A protein surface that mixes positive charges, negative charges and exposed hydrophobic groups poses a problem of matching. Each polar group that a binder covers gives up some contact with water and needs a suitable partner in return, while each nonpolar patch needs a complementary shape. The site considered here, on a GCN5 family acetyltransferase from Frankiaceae, is such a surface. The binder is a 78-residue minibinder with two helices.

Target sequence: MKNVITSLDRPANPPWQPLQAEGWKLSDSPELLDRHQVWRWLSLEAAWSRGRSQEAVNTSLDHSLTVGVYDPAGRQRGVARCVTDRVAVGFIDDVYVDADHRGKGVGRWLVCGLLQHRLLRGISQFTLVTEDAHAHYAASGFTPLTKLQRWMQWRRDTGSAYTPDPWAPGSPPSSVS

Starting binder sequence: QEPLTPGEEADFNREQLDTIAEVRGQYQRSLARYADALANGSPQEIAKERYVVKVDLEHLQYLIARNKRKLAKMAAAR

Folding the sequences together gives this model.
Amino acid sequence: MKNVITSLDRPANPPWQPLQAEGWKLSDSPELLDRHQVWRWLSLEAAWSRGRSQEAVNTSLDHSLTVGVYDPAGRQRGVARCVTDRVAVGFIDDVYVDADHRGKGVGRWLVCGLLQHRLLRGISQFTLVTEDAHAHYAASGFTPLTKLQRWMQWRRDTGSAYTPDPWAPGSPPSSVS
Amino acid sequence: QEPLTPGEEADFNREQLDTIAEVRGQYQRSLARYADALANGSPQEIAKERYVVKVDLEHLQYLIARNKRKLAKMAAAR
């Protein structure tokens, strides 16, 4: 079916399209990723991660699928990572955009880059936690969880005393001997 | 993978040097904040600004080292 009105009726372009036209790019390349810039953002700027050590940042990046947004000069201006086994689990974390480049669609570009990533196609549900950006993530198709009773949590600071540690030195040998 | 042309190498190096200059400016500003904290700040402010200087210095050193490695790889590919 020919749709002559399609161009007049089609949805607006993604908010990052003007950036793409100017030479900005989204990439998952480890060689482009500026880990020190990510460390600076998470340790100094982001409220949820203030004080995070360089070692903790690097470890989290090593165990995540990470995307960055880069300006035409190659400077990293945003980051997002997905904690994932690439088949069942997709938790989006540490979405951060350089303060001087907010409001341009970079954050949405990062998140959509993870949601549409070829290595994550098998994941049917992505989750994240936000204190005050619900509308931002709703624009990318996120909805609040409605079945919270299906989620269980274990907290190290309140649960560890009642959770036996099978890795502790001196665990009793098997009684089957 | 494929070697860059001389023009592409020049563009790449210029972009890296611009990035390094930006991060050097950030480091210089953090040094100024640390000096101000030493003169006028609480112990907590001094410790915070010292940490910021450390982060910014290490970022600058990393970028300089990365650029040197990339330039050496490009020269070896000729």
């Amino acid at each position: 079916m020919k749709n002559v009105i399609t161009s007049l009726d089609r949805p607006a372009n993604p908010p990052w399209q003007p950036l793409q036209a100017e030479g900005w790019k989204l990439s998952d390349s480890p060689e482009l990723l500026d880990r020190h810039q990510v460390w600076r953002w998470l340790s100094l700027e982001a409220a949820w991660s203030r004080g995070r050590s360089q070692e903790a940042v690097n470890t989290s990046l090593d165990h995540s699928l990470t995307v960055g947004v880069y300006d035409p000069a190659g400077r990293q201006r945003g980051v997002a990572r997905c904690v994932t086994d690439r088949v069942a689990v997709g938790f989006i974390d540490d979405v951060y955009v350089d303060a001087d480049h907010r409001g341009k669609g970079v954050g949405r570009w990062l998140v959509c880059g993870l949601l549409q990533h070829r290595l994550l196609r098998g994941i049917s549900q992505f989750t994240l936690v936000t204190e005050d950006a619900h509308a931002h993530y709703a624009a990318s198709g996120f909805t609040p969880l409605t079945k919270l009773q299906r989620w269980m949590q274990w907290r190290r600071d309140t649960g560890s005393a009642y959770t036996p540690d099978p890795w502790a030195p001196g665990s009793p040998p098997s009684s089957v001997s | 993978q494929e070697p860059l042309t001389p023009g592409e190498e020049a563009d790449f190096n210029r972009e890296q040097l611009d990035t390094i200059a930006e991060v050097r400016g950030q480091y210089q500003r953090s040094l100024a904040r640390y000096a101000d904290a030493l003169a006028n700040g609480s112990p907590q402010e001094i410790a915070k600004e010292r940490y910021v200087v450390k982060v910014d210095l290490e970022h600058l050193q990393y970028l300089i080292a990365r650029n040197k490695r990339k330039l050496a790889k490009m020269a070896a590919a000729r």

All structures and binding effects described here are computed, and would need experiments to confirm them. Each candidate is made from, and compared with, the working design, meaning the best design so far.

At the start, helix 1 of the binder lies against target A73, R75 and R77 and reaches R40. Helix 2 runs along target D34, H36, Q37, W39, R40, S43 and L44.

The prediction for the first candidate, Y51F+K54E+K70S, is that binding stays about the same. Without its hydroxyl, binder residue 51 loses hydrogen bonds to target W39 and S43. It also stops packing against W39, as does binder E58, but still rests on target L44. The two lysines only graze the target, and their replacements make no lasting contact. The hydrogen bonds therefore appear dispensable in this setting. The starting design is retained.

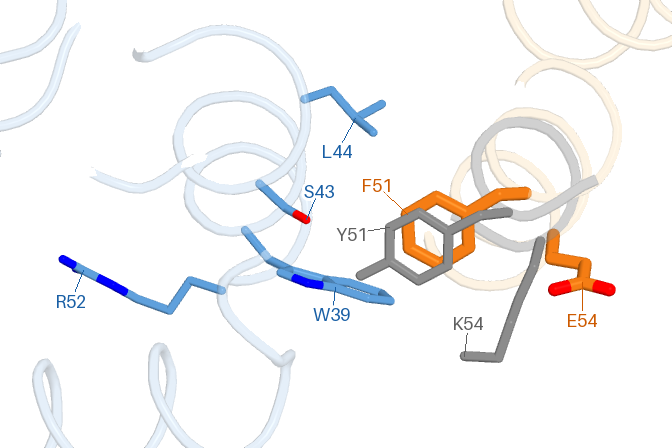
Y51F and K54E near target W39, S43 and L44, with old side chains in gray, new ones in orange and target residues in blue. The close-ups each come from a single predicted structure, whose polar contacts are dashed; the text follows the consensus of the predictions, so the two can differ.

Applied to the working design, V23N is predicted to disfavor binding. The valine, on helix 1, only brushes target R75, and the candidate cannot be placed reliably on the target. Contacts do not explain the loss, although asparagine's low helix propensity may contribute.

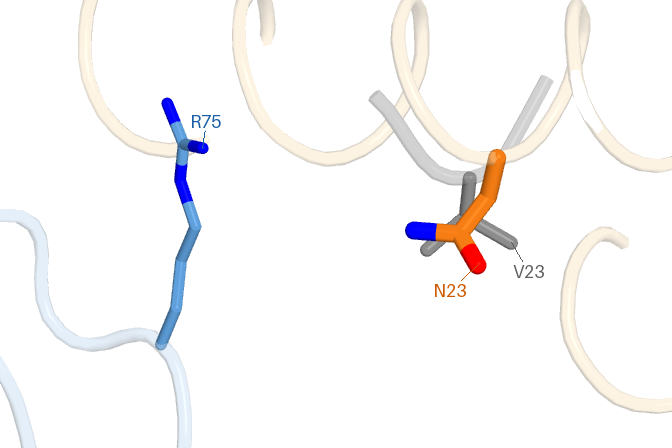
V23N beside target R75.

Y51F+Y62A is expected to render the binder less potent at binding the target. Both tyrosines lie on helix 2, with Y62 against target H36, and no dependable complex emerges once they are replaced. Since Y51F is tolerated in the first candidate, suspicion falls on the missing ring at position 62, though Y62A is not tested alone.

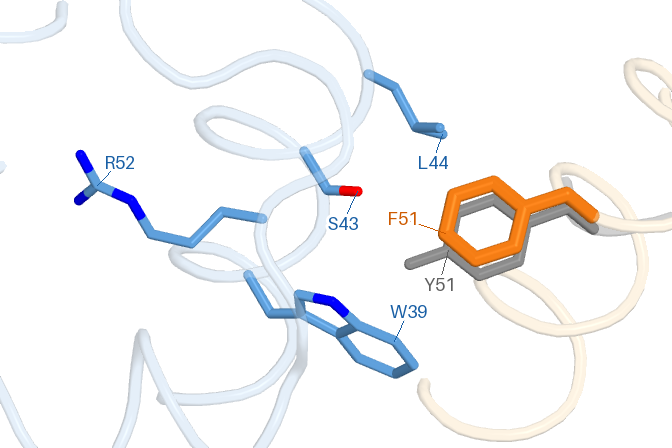
Y51F with target W39, S43, L44 and R52.

The expectation for E22R is that it weakens binding greatly. From helix 1, E22 forms salt bridges with target R75 and R77. Arginine would put a third positive charge beside that pair, and repulsion is the likely reason that no convincing bound arrangement is found.

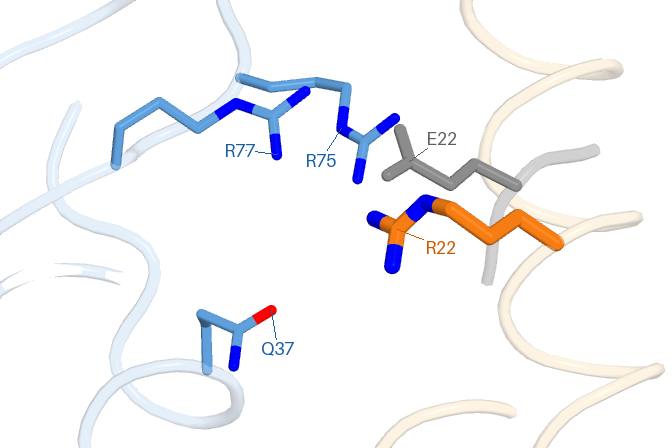
E22R with target Q37, R75 and R77.

In the working design, E15M+Y51F+V55L is computed to disfavor binding. Beforehand, binder E15 touches target A73, while V55 sits among target W39, R40 and L44, a turn from binder Y51. Afterward the binding geometry is uncertain. Leucine may fit the valine's space poorly, but the three effects cannot be separated.

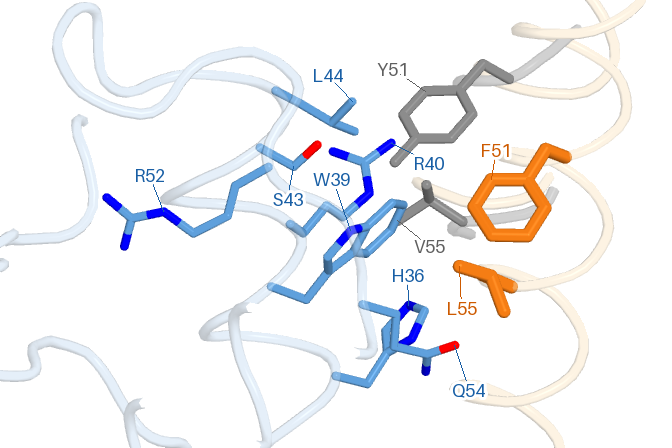
Y51F and V55L with target W39, R40, S43 and L44.

E15R+E58Q renders the binder more potent in predicted binding. Residue 15, on helix 1, still packs against target A73, and residue 58, on helix 2, still meets target W39, so the contacts offer no clear explanation. The shift toward positive charge may play a part. This candidate becomes the working design.

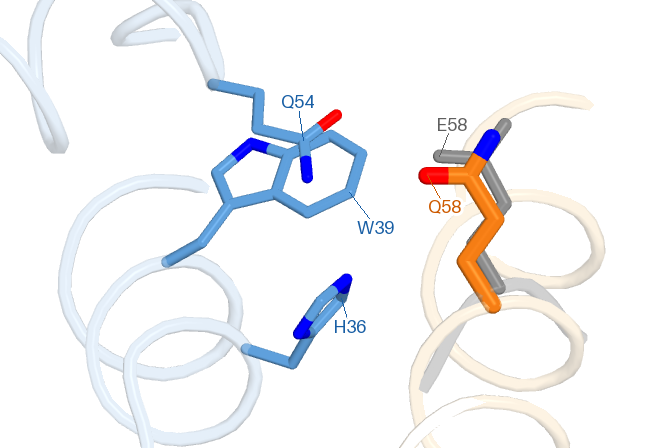
E58Q with target H36, W39 and Q54.

The prediction is that D18N+Q26E+Q58E strengthens binding. On helix 1, D18 has no stable partner, whereas N18 packs against target A73 and hydrogen-bonds to its backbone. Residue 26 exchanges packing against target R40 for a salt bridge with R75. Residue 58, a glutamate again, moves from target W39 to H36.

The changes spread further: binder F12 and R15 gain contacts with target L32 and G74, respectively, while binder E22 approaches the like charge of target D71 and binder Y51 releases target W39 and S43. The new polar pairings plausibly outweigh these costs, though no single substitution can take the credit. All three are carried forward.

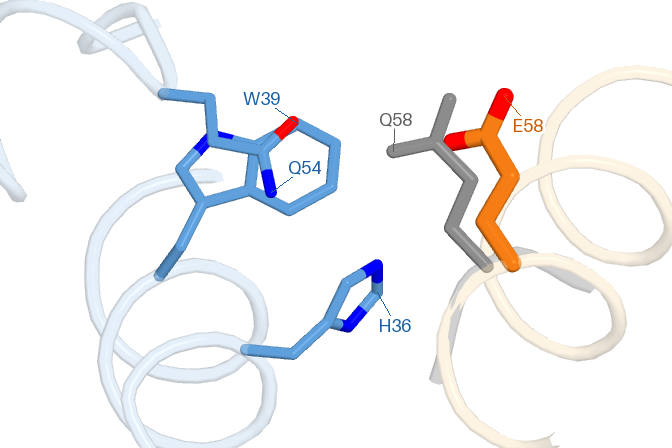
Q58E with target H36, W39 and Q54.

Applied to this working design, D56W is predicted to disfavor binding strongly. The aspartate on helix 2 forms a salt bridge with target R40. Tryptophan removes the charge and adds a bulky ring, either of which could account for the lack of a well-defined complex.

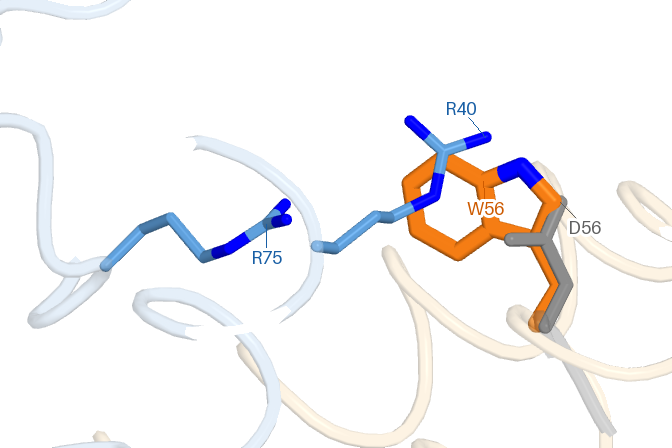
D56W, laid onto the earlier design's pose, with target R40 and R75.

V55S+E58H is expected to make the binder far less potent. Binder V55 packs against target W39 and R40, and binder E58 against target H36, but the candidate has no reliable placement. Serine offers little nonpolar surface to a tryptophan ring, which is one plausible cause. The histidine may also contribute.

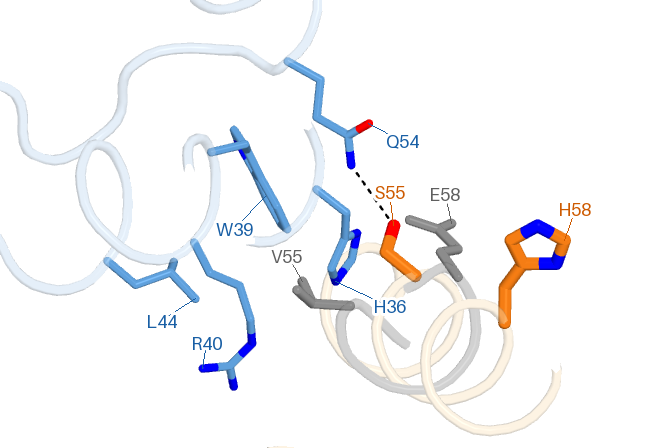
V55S and E58H with target H36, W39, R40 and L44.

The computed effect of V23W+V55Y is much weaker binding. Large aromatic groups replace two valines, one at the fringe near target R75 and one against target W39 and R40, and the new contacts cannot be assigned. Crowding is a reasonable inference. Leucine, serine and tyrosine at position 55 all accompany losses, suggesting a space suited to valine, although each comes with other substitutions.

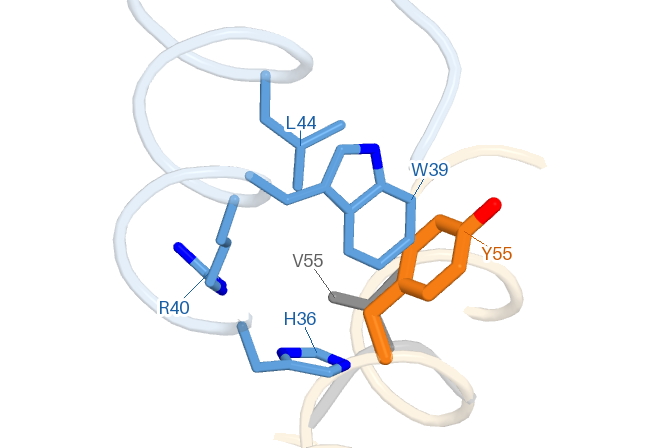
V55Y, laid onto the earlier design's pose, with target H36, W39, R40 and L44.

Introduced into the working design, K70F is predicted to favor binding. At this stage K70, on helix 2, forms a salt bridge with target E31, and the phenylalanine replacing it finds no steady partner. Elsewhere, binder F12 gains packing against target E31, binder R15 nears the like charge of target K25, and binder R66 loses a hydrogen bond to the backbone of target L33. These contacts do not readily explain the gain, but they suggest that a salt bridge can be expendable. K70F is kept.

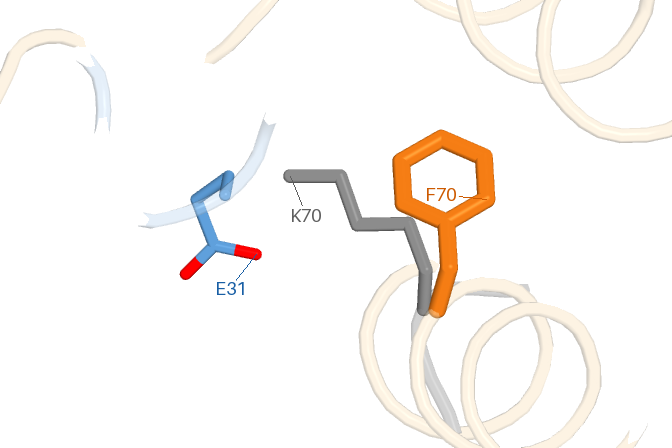
K70F beside target E31.

R14K+E22D leaves the binder neither more nor less potent in the prediction. Binder R14 only grazes target P72, and K14 makes no persistent contact. The shorter D22 gives up packing against target R75 and is no longer close to target D71, yet keeps both salt bridges to R75 and R77. Taken with E22R, this suggests that charge matters more than length here. The working design stands.

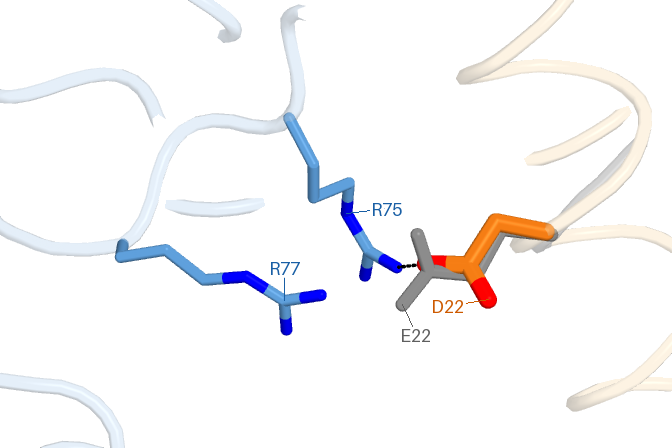
E22D with target R75 and R77.

The expectation is that H59T+Y62K+R66I weakens binding severely. On helix 2, H59 hydrogen-bonds to target D34 and packs against D34, H36 and Q37. Binder Y62 covers target D34 and H36 and bonds to the backbone of R35, while binder R66 lightly touches the target loop from E31 to D34. No trustworthy complex remains, probably because neighboring contacts are removed together.

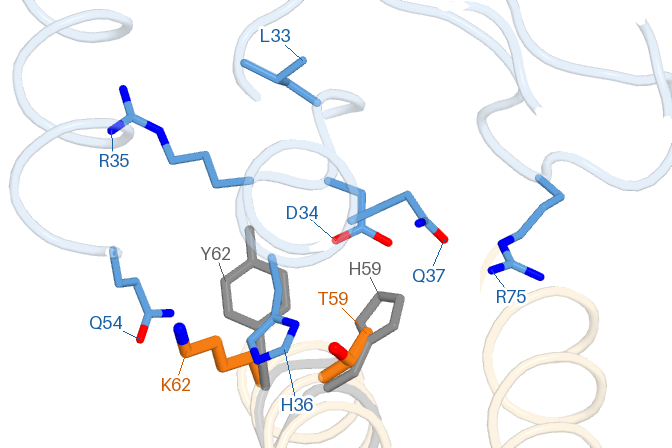
H59T and Y62K, laid onto the earlier design's pose, with target D34, R35, H36 and Q37.

Applied alone, R66Y is computed to disfavor binding sharply. The arginine's light contacts with the target loop hardly account for so large an effect, and the tyrosine's position is unresolved. A flexible, positive side chain may suit the acidic neighborhood of target E31 and D34 better than a rigid, neutral ring.

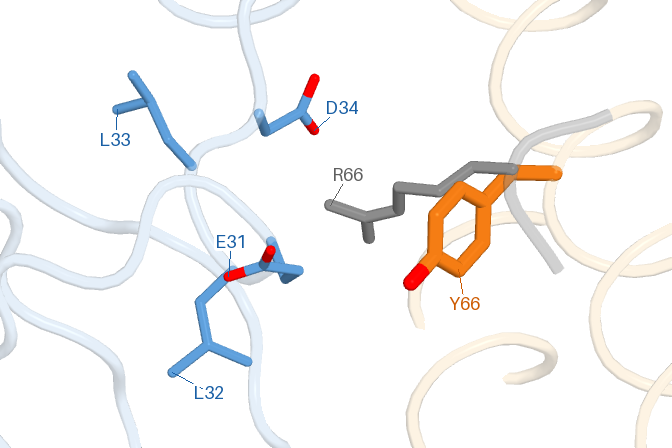
R66Y with target E31, L32, L33 and D34.

F12I is predicted to render the binder more potent. Both side chains pack from helix 1 against target E31 and L32, so the differences lie nearby. Binder D11 gains a salt bridge with target K25, binder R15 packs against target L32, and binder Q16 bonds to the backbone of target E31. In exchange, R15 loses its bond to the backbone of target P72, and binder T19 and E22 stop packing against target R75. The smaller side chain may let this end of the helix settle more favorably. F12I joins the working design.

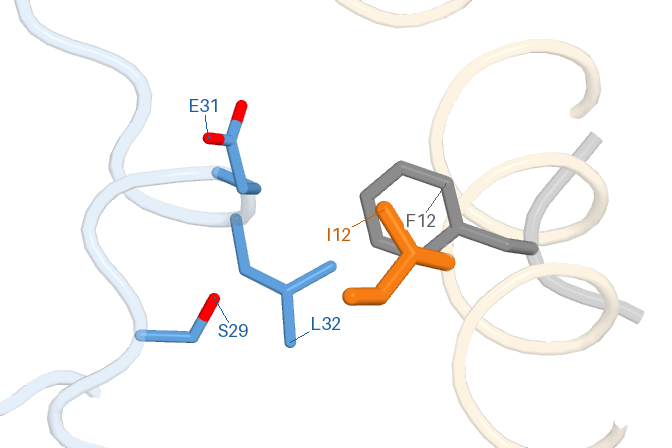
F12I with target S29, E31 and L32.

The prediction for V23Q+L63N is weaker binding. Binder Q23 remains peripheral, while N63 on helix 2 turns a glancing contact with target D34 into a hydrogen bond. Binder H59 gains contacts with target R40, but binder E58 leaves target H36 and binder Y62 loses a bond to the backbone of target L33. The new hydrogen bonds may not repay the loss of two nonpolar side chains, and the candidate is set aside.

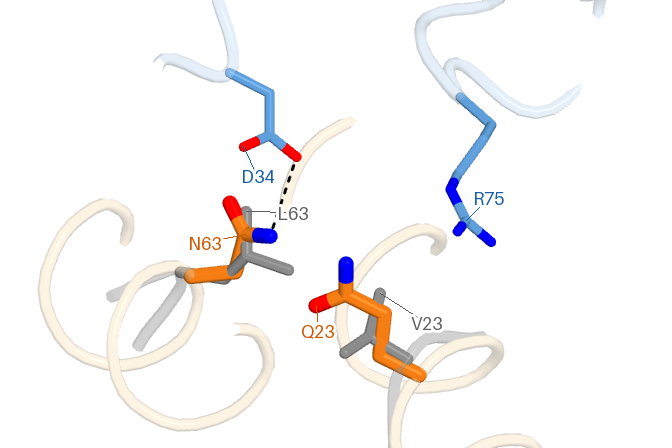
V23Q and L63N with target D34 and R75.

Applied by itself, R14K is modelled as binding-neutral. In the current working design, R14 hydrogen-bonds to the backbone of target P72, whereas lysine holds no steady contact. That bond appears to contribute little, and the arginine stays.

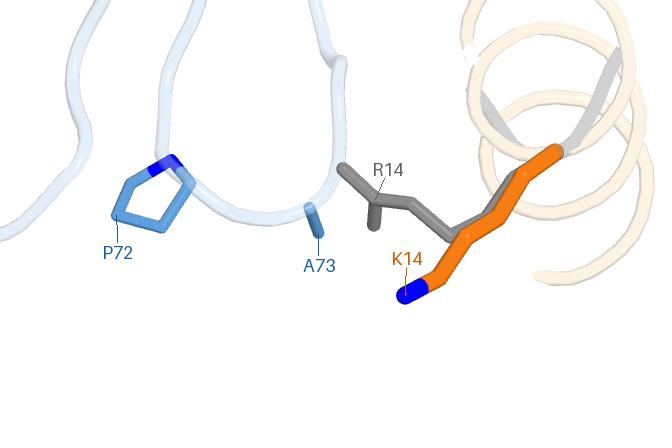
R14K with target P72 and A73.

K73R is expected to make the binder neither more nor less potent. Either side chain forms a salt bridge from the end of helix 2 to target E31, so the two cations seem interchangeable. The lysine is retained.

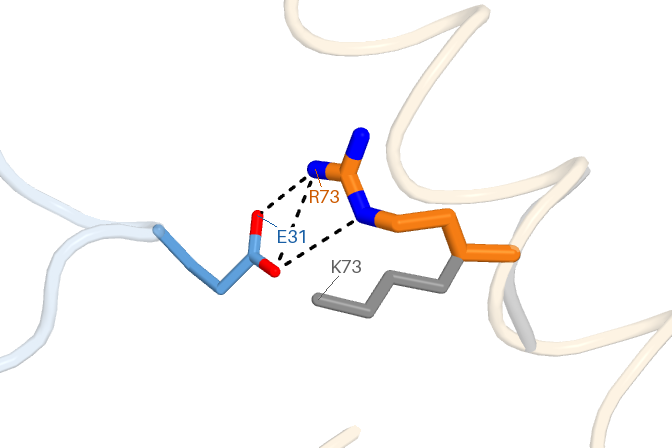
K73R beside target E31.

The best design of the series carries F12I+E15R+D18N+Q26E+K70F. Its predicted binding is far better than that of the start, and its interface is modelled with confidence.

Final binder sequence: QEPLTPGEEADINRRQLNTIAEVRGEYQRSLARYADALANGSPQEIAKERYVVKVDLEHLQYLIARNKRFLAKMAAAR

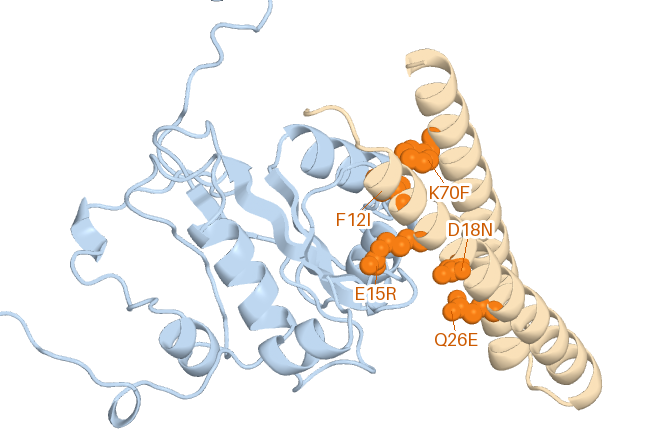
The whole final complex, with the target in pale blue, the binder in pale orange and side chains that differ from the start as orange spheres.

For this target, the predictions favor acidic side chains facing the arginines: glutamate or aspartate at binder position 22 for target R75 and R77, and aspartate at 56 for target R40. On helix 1 they also prefer isoleucine to phenylalanine at 12, against target E31 and L32. Binder R15 and N18 bond to the target backbone at D71 and A73, and binder E26 pairs with target R75, although these three are supported only in combinations.

On helix 2, the predictions favor a compact valine at 55 against target W39 and R40, and the hydrogen-bonding rings of H59 and Y62 over target D34 and H36. They also favor arginine at 66, which in the final complex bonds to the backbone of target L32 and L33, and phenylalanine at 70, which comes to rest against target E31. Lysine and arginine serve about equally at 14 and 73, and the hydroxyl at 51 appears optional. The changes to avoid, on these estimates, are a positive charge at 22, tryptophan at 56, tyrosine at 66 and asparagine at 23, along with combinations that replace the valines at 23 and 55 or strip the rings from 59 and 62.